# Designing a nanobody against a Bacillus site-specific integrase

The target is a site-specific integrase from Bacillus, or possibly one domain of it: MKKSDIELEVFKIFLFEEGKRPNTVEDYSRHIRNFHQWLITEGGSIQEITRYDSQQYINFLSIQGNQATTITPKYSAILAYTKFIGKEELLTHIKRPEVRHIRNISPKSLSKKQRN

The starting nanobody, numbered sequentially rather than by an antibody scheme: QVQLQESGGGLVQAGGSLRLSCAVSGSFSSIDSMDWYRQAPGKQRELVASLFSDGDTYYADSVKGRFTITRDNAKNTVYLQMNSLKPEDTAVYYCHAEGRRGISWGAGIAYWGQGTQVTVSS

This is the structural model for those sequences.
């Protein structure tokens, strides 16, 4: 079993202890696995994730045509993961792409996130 | 490639000031942020301040209002002005930069300086 797989199992425990529901725990774990796979494919290191890596992944998801409703849960998973590894600065100053139809679906742009 | 060299550390009395410098060589066009980290004995390295390519800044709560990060593009140098220093600010301070690895989509790269010691006596 790879170290990254072990870490993701520990991450699930962290999420349960934070009070996340089982479906959210599984979704977040899957989202982080996908982020890690992308990072490795793109020449990065799971052990040395940078803020720039976080930004590039969000940009990648947007260029793939993902809607805000798809990107938001992935961003939330990364946020939880940064708390788990103690590197919340990895999401400092992250610019999220502009979202079509956001005014019809979610007040999220009004609450905690800054669009740029 | 980018190389980082810190200077300006030393011994200072509590309440005093120091200015750290980070000389940057290589291409600035690949850098998205310049940062200062610090590591006190027995503690994990922590982010202190960041200067982003768009001019925005970030400061850790423990240093807000006391530390200021700036850049002099003519000298290719980033500064950390540290005022009202406390013994708790005693640490090795590291210059750090991160940014684009190449010209396409992809993961970034980070650069570290060697560190400079700051010691604040009570």
């Amino acid at each position: 079993m790879k170290k990254s797989d072990i870490e993701l199992e520990v991450f699930k425990i962290f999420l349960f202890e934070e009070g996340k529901r089982p479906n959210t725990v599984e979704d977040y774990s899957r989202h982080i696995r996908n982020f890690h796979q992308w990072l490795i494919t793109e020449g990065g290191s799971i052990q040395e994730i940078t803020r720039y890596d976080s930004q590039q992944y969000i940009n990648f998801l947007s260029i793939q045509g993902n809607q805000a409703t798809t990107i938001t849960p992935k961003y939330s998973a990364i946020l939880a993961y940064t708390k788990f590894i103690g590197k919340e600065e990895l999401l400092t100053h992250i610019k999220r792409p502009e979202v079509r139809h956001i005014r019809n679906i979610s007040p999220k742009s009004l609450s905690k996130k800054q669009r740029n | 490639q980018v190389q980082l060299q810190e200077s300006g550390g030393g011994l200072v009395q509590a309440g005093g000031s120091l200015r750290l410098s980070c000389a940057v060589s290589g291409s600035f066009s690949s850098i998205d942020s310049m940062d200062w980290y610090r590591q006190a004995p027995g503690k994990q390295r922590e982010l202190v301040a960041s200067l982003f390519s768009d001019g925005d800044t970030y400061y850790a709560d423990s240093v807000k209002g006391r530390f200021t990060i700036t850049r002099d593009n003519a000298k290719n140098t980033v500064y950390l002005q540290m005022n009202s220093l406390k013994p708790e600010d005693t640490a090795v301070y590291y210059c750090h930069a991160e940014g684009r690895r190449g010209i396409s989509w992809g993961a970034g790269i980070a650069y570290w300086g060697q560190g400079t010691q700051v010691t604040v006596s009570s």

Every structure and every effect on binding described here comes from computation, not from experiment.

1. With D32→N + D54→H, predicted binding is far weaker than for the starting sequence. Both aspartates form salt bridges with the target, D32 in CDR1 with R51 and D54 in CDR2 with K95, and D54 also hydrogen-bonds to target H93. The variant has no reliable pose. Lost charge pairing is a plausible cause, though either substitution could be responsible.

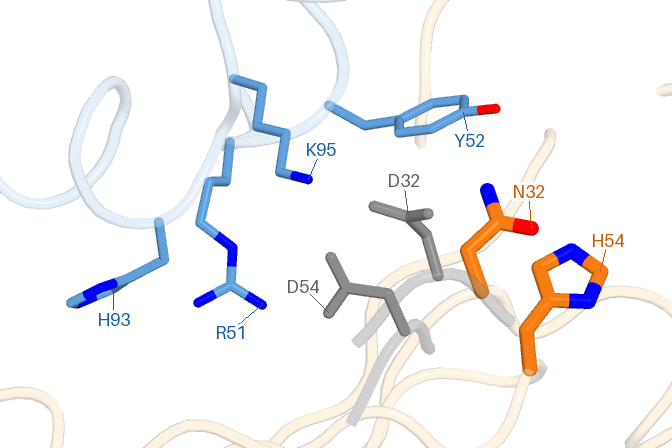
D32→N + D54→H near target R51, Y52, H93 and K95, with old side chains in gray, new ones in orange and target residues in blue. Only one of the repeated predictions is pictured each time, with dashes for its possible hydrogen bonds; the text follows the consensus of the predictions, so the two can differ.

2. The F52→H + A107→K variant is expected to associate less readily than its parent sequence. In CDR2, F52 lies against target R51 and H93, whereas histidine finds no lasting contact. In CDR3, A107 shares a backbone hydrogen bond with target E42, which lysine gives up to rest on G43. New salt bridges elsewhere apparently do not compensate.

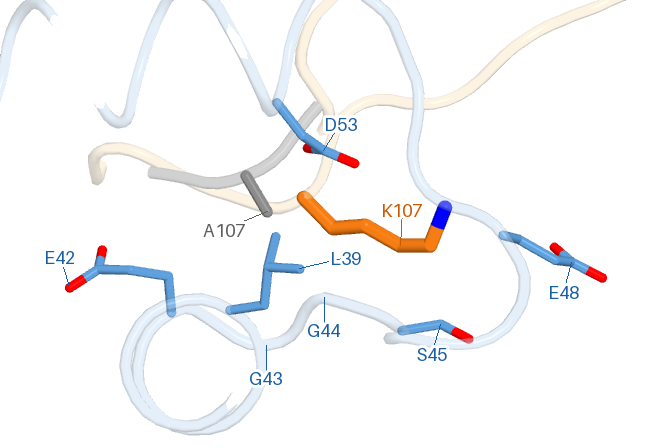
A107→K beside target E42, G43 and G44.

3. Put simply, G106→L makes the modelled binder stick more tightly. This CDR3 glycine offers only a backbone hydrogen bond to target Q56. Leucine keeps it, adds another to E42, and nestles against W38 and E42, probably covering helix surface that glycine leaves bare. This variant becomes the parent sequence.

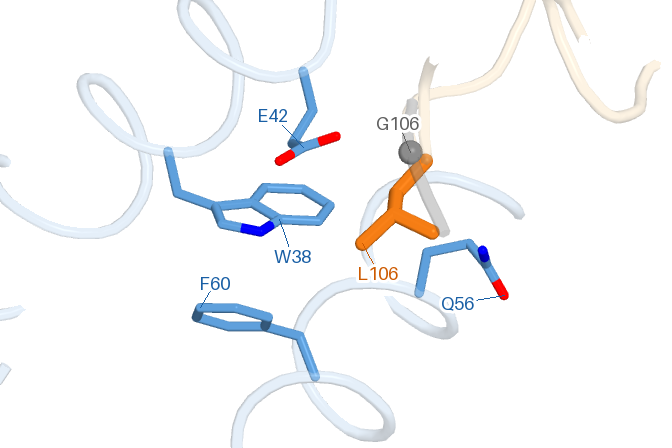
G106→L among target W38, E42 and Q56.

4. F52→W + D54→E + G99→F greatly weakens predicted binding, leaving no dependable pose. All three residues grow: the ring against target R51 and H93, the acid paired with K95, and a CDR3 glycine that grazes Y52. Crowding is possible, but no single substitution can be blamed.

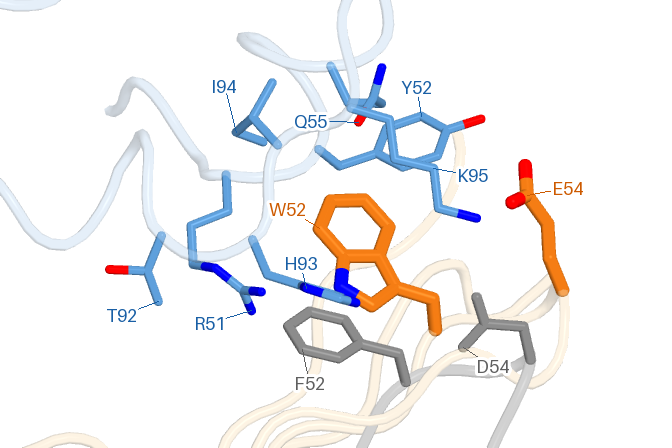
F52→W + D54→E near target R51, H93 and K95.

5. The S50→D + D54→N + I109→R variant is predicted to associate much less readily, and the model cannot place it with confidence. In the parent sequence, S50 in CDR2 has no stable contact and I109 in CDR3 only brushes target T50. Asparagine removes the charge that pairs D54 with target K95, which may matter, although two new charges arrive at the same time.

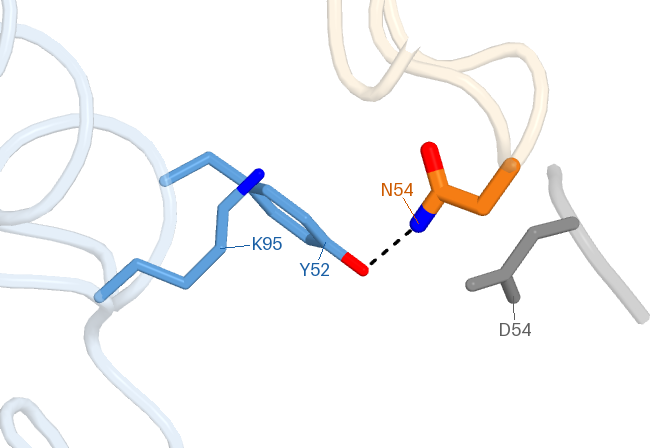
D54→N near target K95 and Y52.

6. D35→G + D56→S + I109→S loosens the binder's predicted hold. Position 35 in CDR1 has no steady contact before or after, position 56 in CDR2 trades a faint touch on target K95 for one on H93, and position 109 still skims T50. These contacts do not explain the decline.

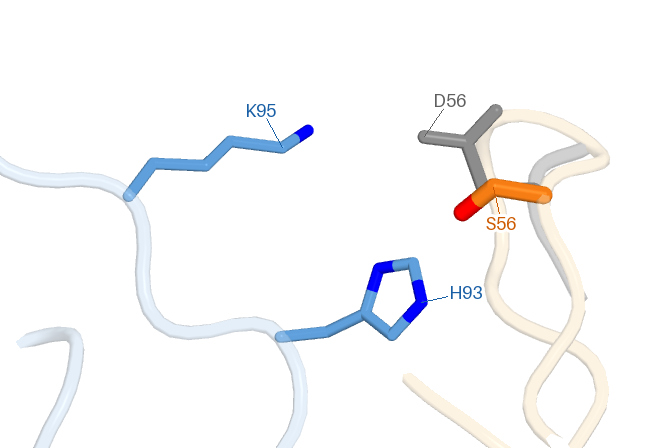
D56→S near target H93 and K95.

7. For G108→Y, the prediction is much weaker binding. The backbone of this CDR3 glycine hydrogen-bonds to target D53, and with tyrosine no trustworthy pose emerges. Such a close backbone approach probably leaves no room for a ring.

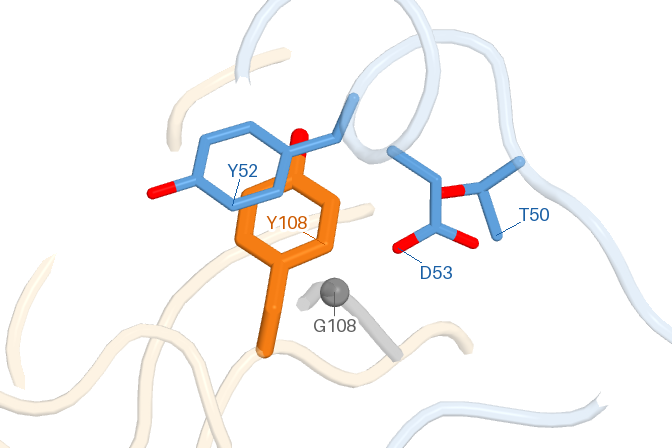
G108→Y near target T50, Y52 and D53, with the variant laid onto the earlier design's pose.

8. The G99→K + A107→R + I109→L variant should, by the model, associate far less readily. Positions 99 and 109 make only glancing contact with target Y52 and T50 in the parent sequence, while A107 sits snugly against E42. With no reliable pose the cause is uncertain, but a long, positive side chain at 107 again accompanies a loss.

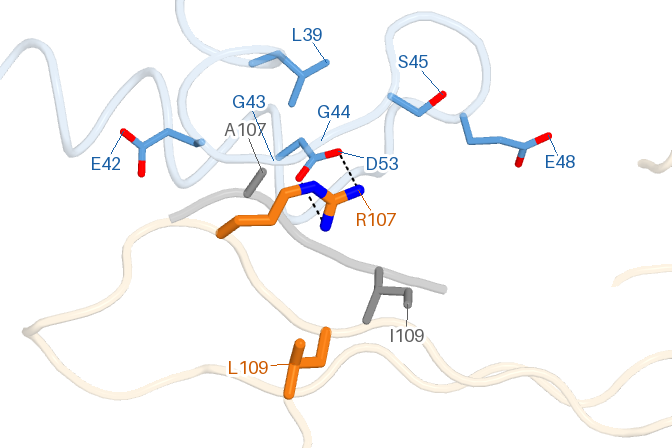
A107→R + I109→L, with target E42, G43, G44 and D53.

9. In short, L106→G + A107→D is predicted to make the binder stick much less tightly. Glycine surrenders the leucine's contacts with target W38, E42 and Q56 for a backbone bond to G44. Aspartate leaves E42 and barely reaches Y52 and D53, perhaps repelled by the acidic surroundings. The whole pose shifts, costing binder D32 and E98 their contacts with target Y52.

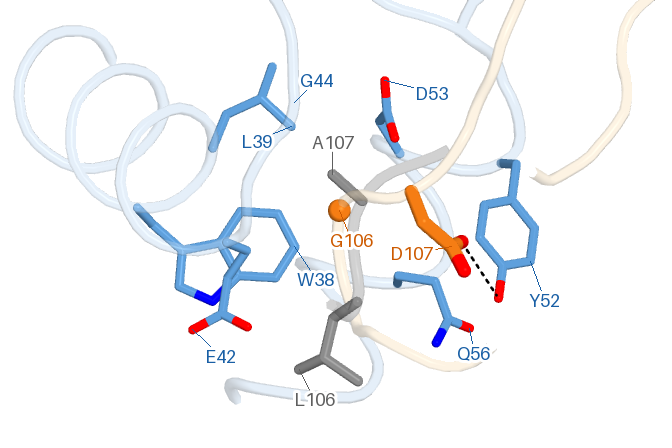
L106→G + A107→D among target W38, E42, D53 and Q56.

10. G108→A sharply weakens computed binding. Alanine keeps the backbone bond to target D53 and even adds contact with T50 and Y52, so lost contacts are not the explanation. Together with the tyrosine result, this suggests that the position needs glycine's tiny size or its backbone freedom.

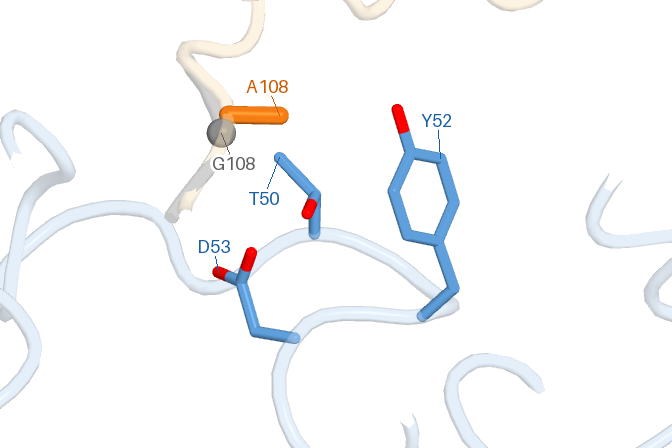
G108→A near target T50, Y52 and D53, with the old binder laid onto the new pose.

11. The R100→P + W105→G + A107→S variant is predicted to associate more readily. Within CDR3, proline lies against target Y52 as arginine did, and glycine sheds most of the tryptophan's contact with E42 and G43. Serine stays against E42 and hydrogen-bonds to the backbone of E42 and G44. A small hydroxyl plausibly suits this spot where a helix gives way to a loop, though the credit cannot be divided. All three substitutions pass into the parent sequence.

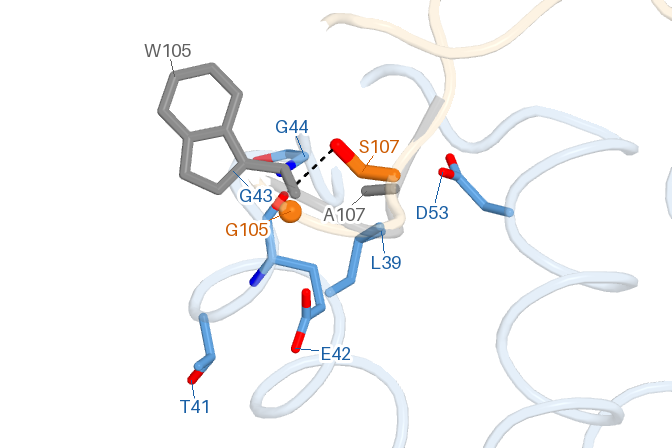
A107→S + W105→G beside target E42, G43 and G44.

12. P100→A + S107→Y makes the modelled binder stick far less tightly. Alanine still touches target Y52, but tyrosine loses the serine's hydrogen bonds and lies over G43 and G44. Neighboring L106 also loses its contact with target W38 and its bond to E42, suggesting that bulk at 107 displaces the loop.

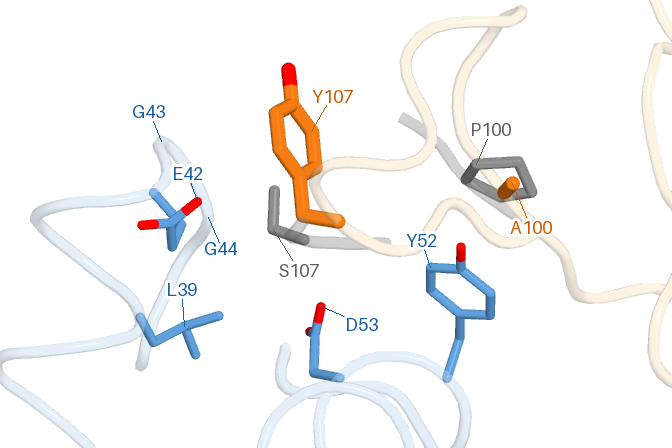
S107→Y + P100→A near target E42, G43, G44 and Y52.

13. D32→N + P100→R + G102→S leaves predicted binding about the same. Asparagine stays against target Y52 but drops the salt bridge to R51, which binder D35 takes over, helped by a hydrogen bond from binder S50. R100 still contacts target Y52, and position 102 in CDR3 has no steady contact either way. D32 thus looks replaceable, pointing suspicion for the first variant toward D54→H. The parent sequence is kept.

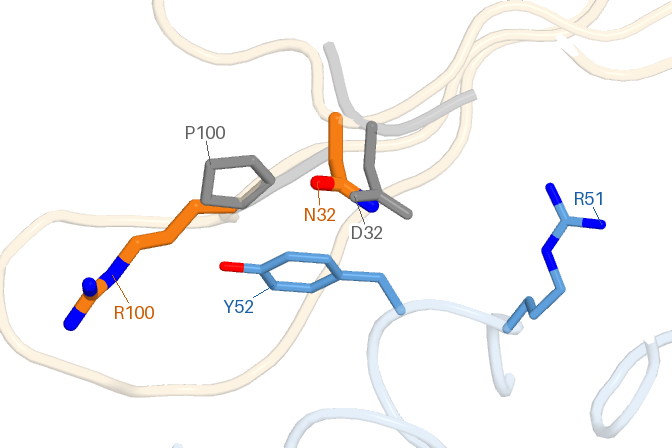
D32→N + P100→R near target R51 and Y52.

14. The F52→T + D56→H variant is expected to associate less readily. Threonine retains contact with target H93 but not R51, and histidine only grazes H93, where D56 rested against it. Binder S33, D35 and S50 engage R51 in place of D32, yet binding is still predicted to fall. The phenylalanine may be valuable because it spans both target residues.

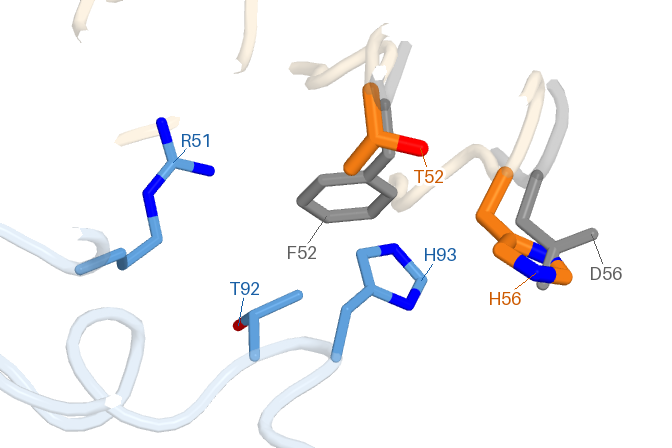
F52→T + D56→H near target R51, T92 and H93.

15. With G99→R + L106→F + I109→L, the computed grip is much looser. Arginine loses the glycine's light touch on target Y52, and L109 skims T50 as isoleucine did. Phenylalanine keeps contact with target E42 but loses W38 and both backbone bonds. That is the most visible change, though not necessarily the cause.

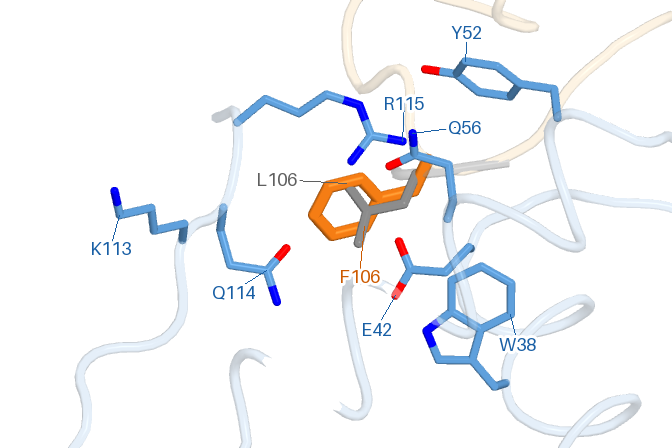
L106→F near target W38, E42 and Q56.

16. D32→N + G99→I strengthens predicted binding and gives the new parent sequence. N32 remains against target Y52, while binder D35 and S50 again take over R51, and framework L47 gains contact with target T92. I99 makes no steady contact, and L106 loses target W38 and its backbone bonds, so the contacts do not fully explain the gain. Isoleucine might help shape CDR3, but it is never tested alone.

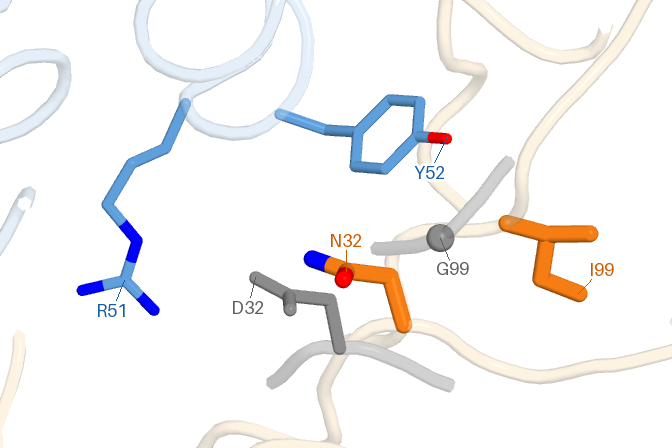
D32→N + G99→I near target R51 and Y52.

17. The N32→L + D54→E + A110→L variant is predicted to associate far less readily and has no credible pose. Leucines replace the asparagine against target Y52 and a CDR3 alanine that brushes T50. Glutamate preserves the charge facing target K95 but lengthens its reach. Once more, changing D54 coincides with losing the pose, though never in isolation.

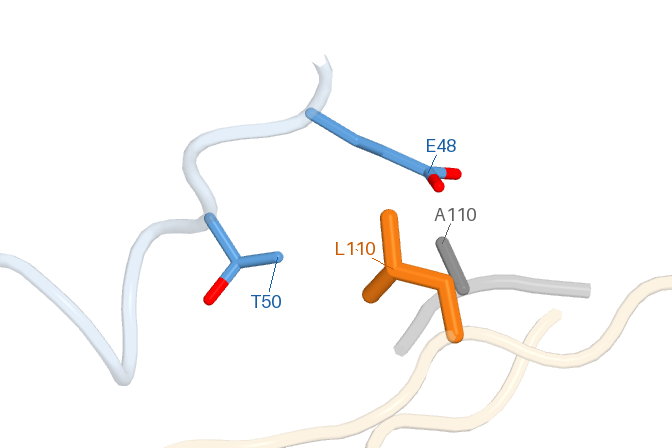
A110→L near target E48 and T50.

18. With S104→N + L106→F, the binder is expected to stick about as well as before. In CDR3, asparagine turns the serine's hydrogen bond with target E42 into a faint touch, while phenylalanine lies against E42 as leucine does. Position 106 seems to accept either hydrophobic residue in this background. The parent sequence stays.

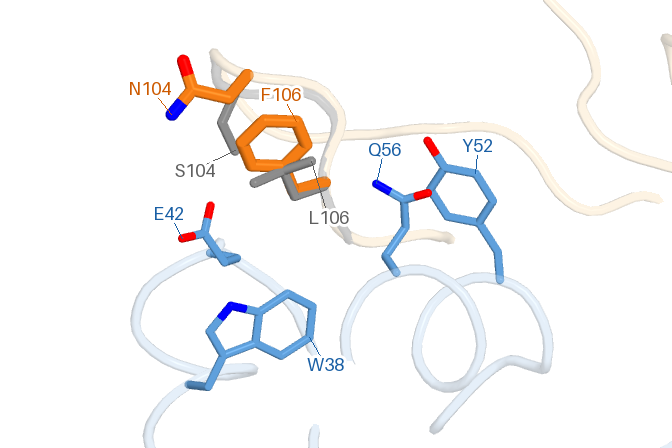
L106→F + S104→N near target W38, E42, Y52 and Q56.

The best design overall is variant 16, which carries D32→N + G99→I + R100→P + W105→G + G106→L + A107→S. It has a confidently modelled interface and is predicted to bind far better than the starting nanobody.

Its sequence: QVQLQESGGGLVQAGGSLRLSCAVSGSFSSINSMDWYRQAPGKQRELVASLFSDGDTYYADSVKGRFTITRDNAKNTVYLQMNSLKPEDTAVYYCHAEIPRGISGLSGIAYWGQGTQVTVSS

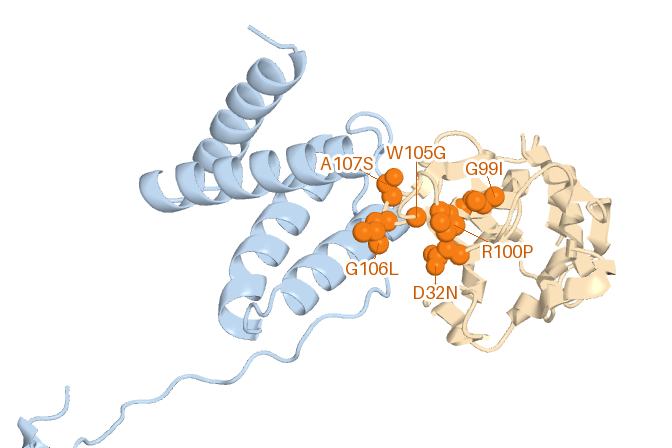
The final complex, with the target in pale blue, the binder in pale orange and side chains that differ from the start as orange spheres.

Along the target's E42 and D53, the predictions favor a close-fitting CDR3: a hydrophobic residue such as leucine at binder position 106, a small residue such as serine at 107, and glycine at 108. Around target R51 and Y52, they favor an acid paired with the arginine (binder D35, supported by S50), E98 bonding to the target backbone, and N32 and P100 against the tyrosine. Toward target T92, H93 and K95, they favor keeping the binder's aromatic F52 and Y58 and its short acids D54 and D56.

The clearest thing to avoid is any side chain at binder position 108. Bulky or charged residues at 107, replacements for F52 or D54, and aromatic or positive residues at 99 also accompany weaker predicted binding, although each was tried only alongside other substitutions.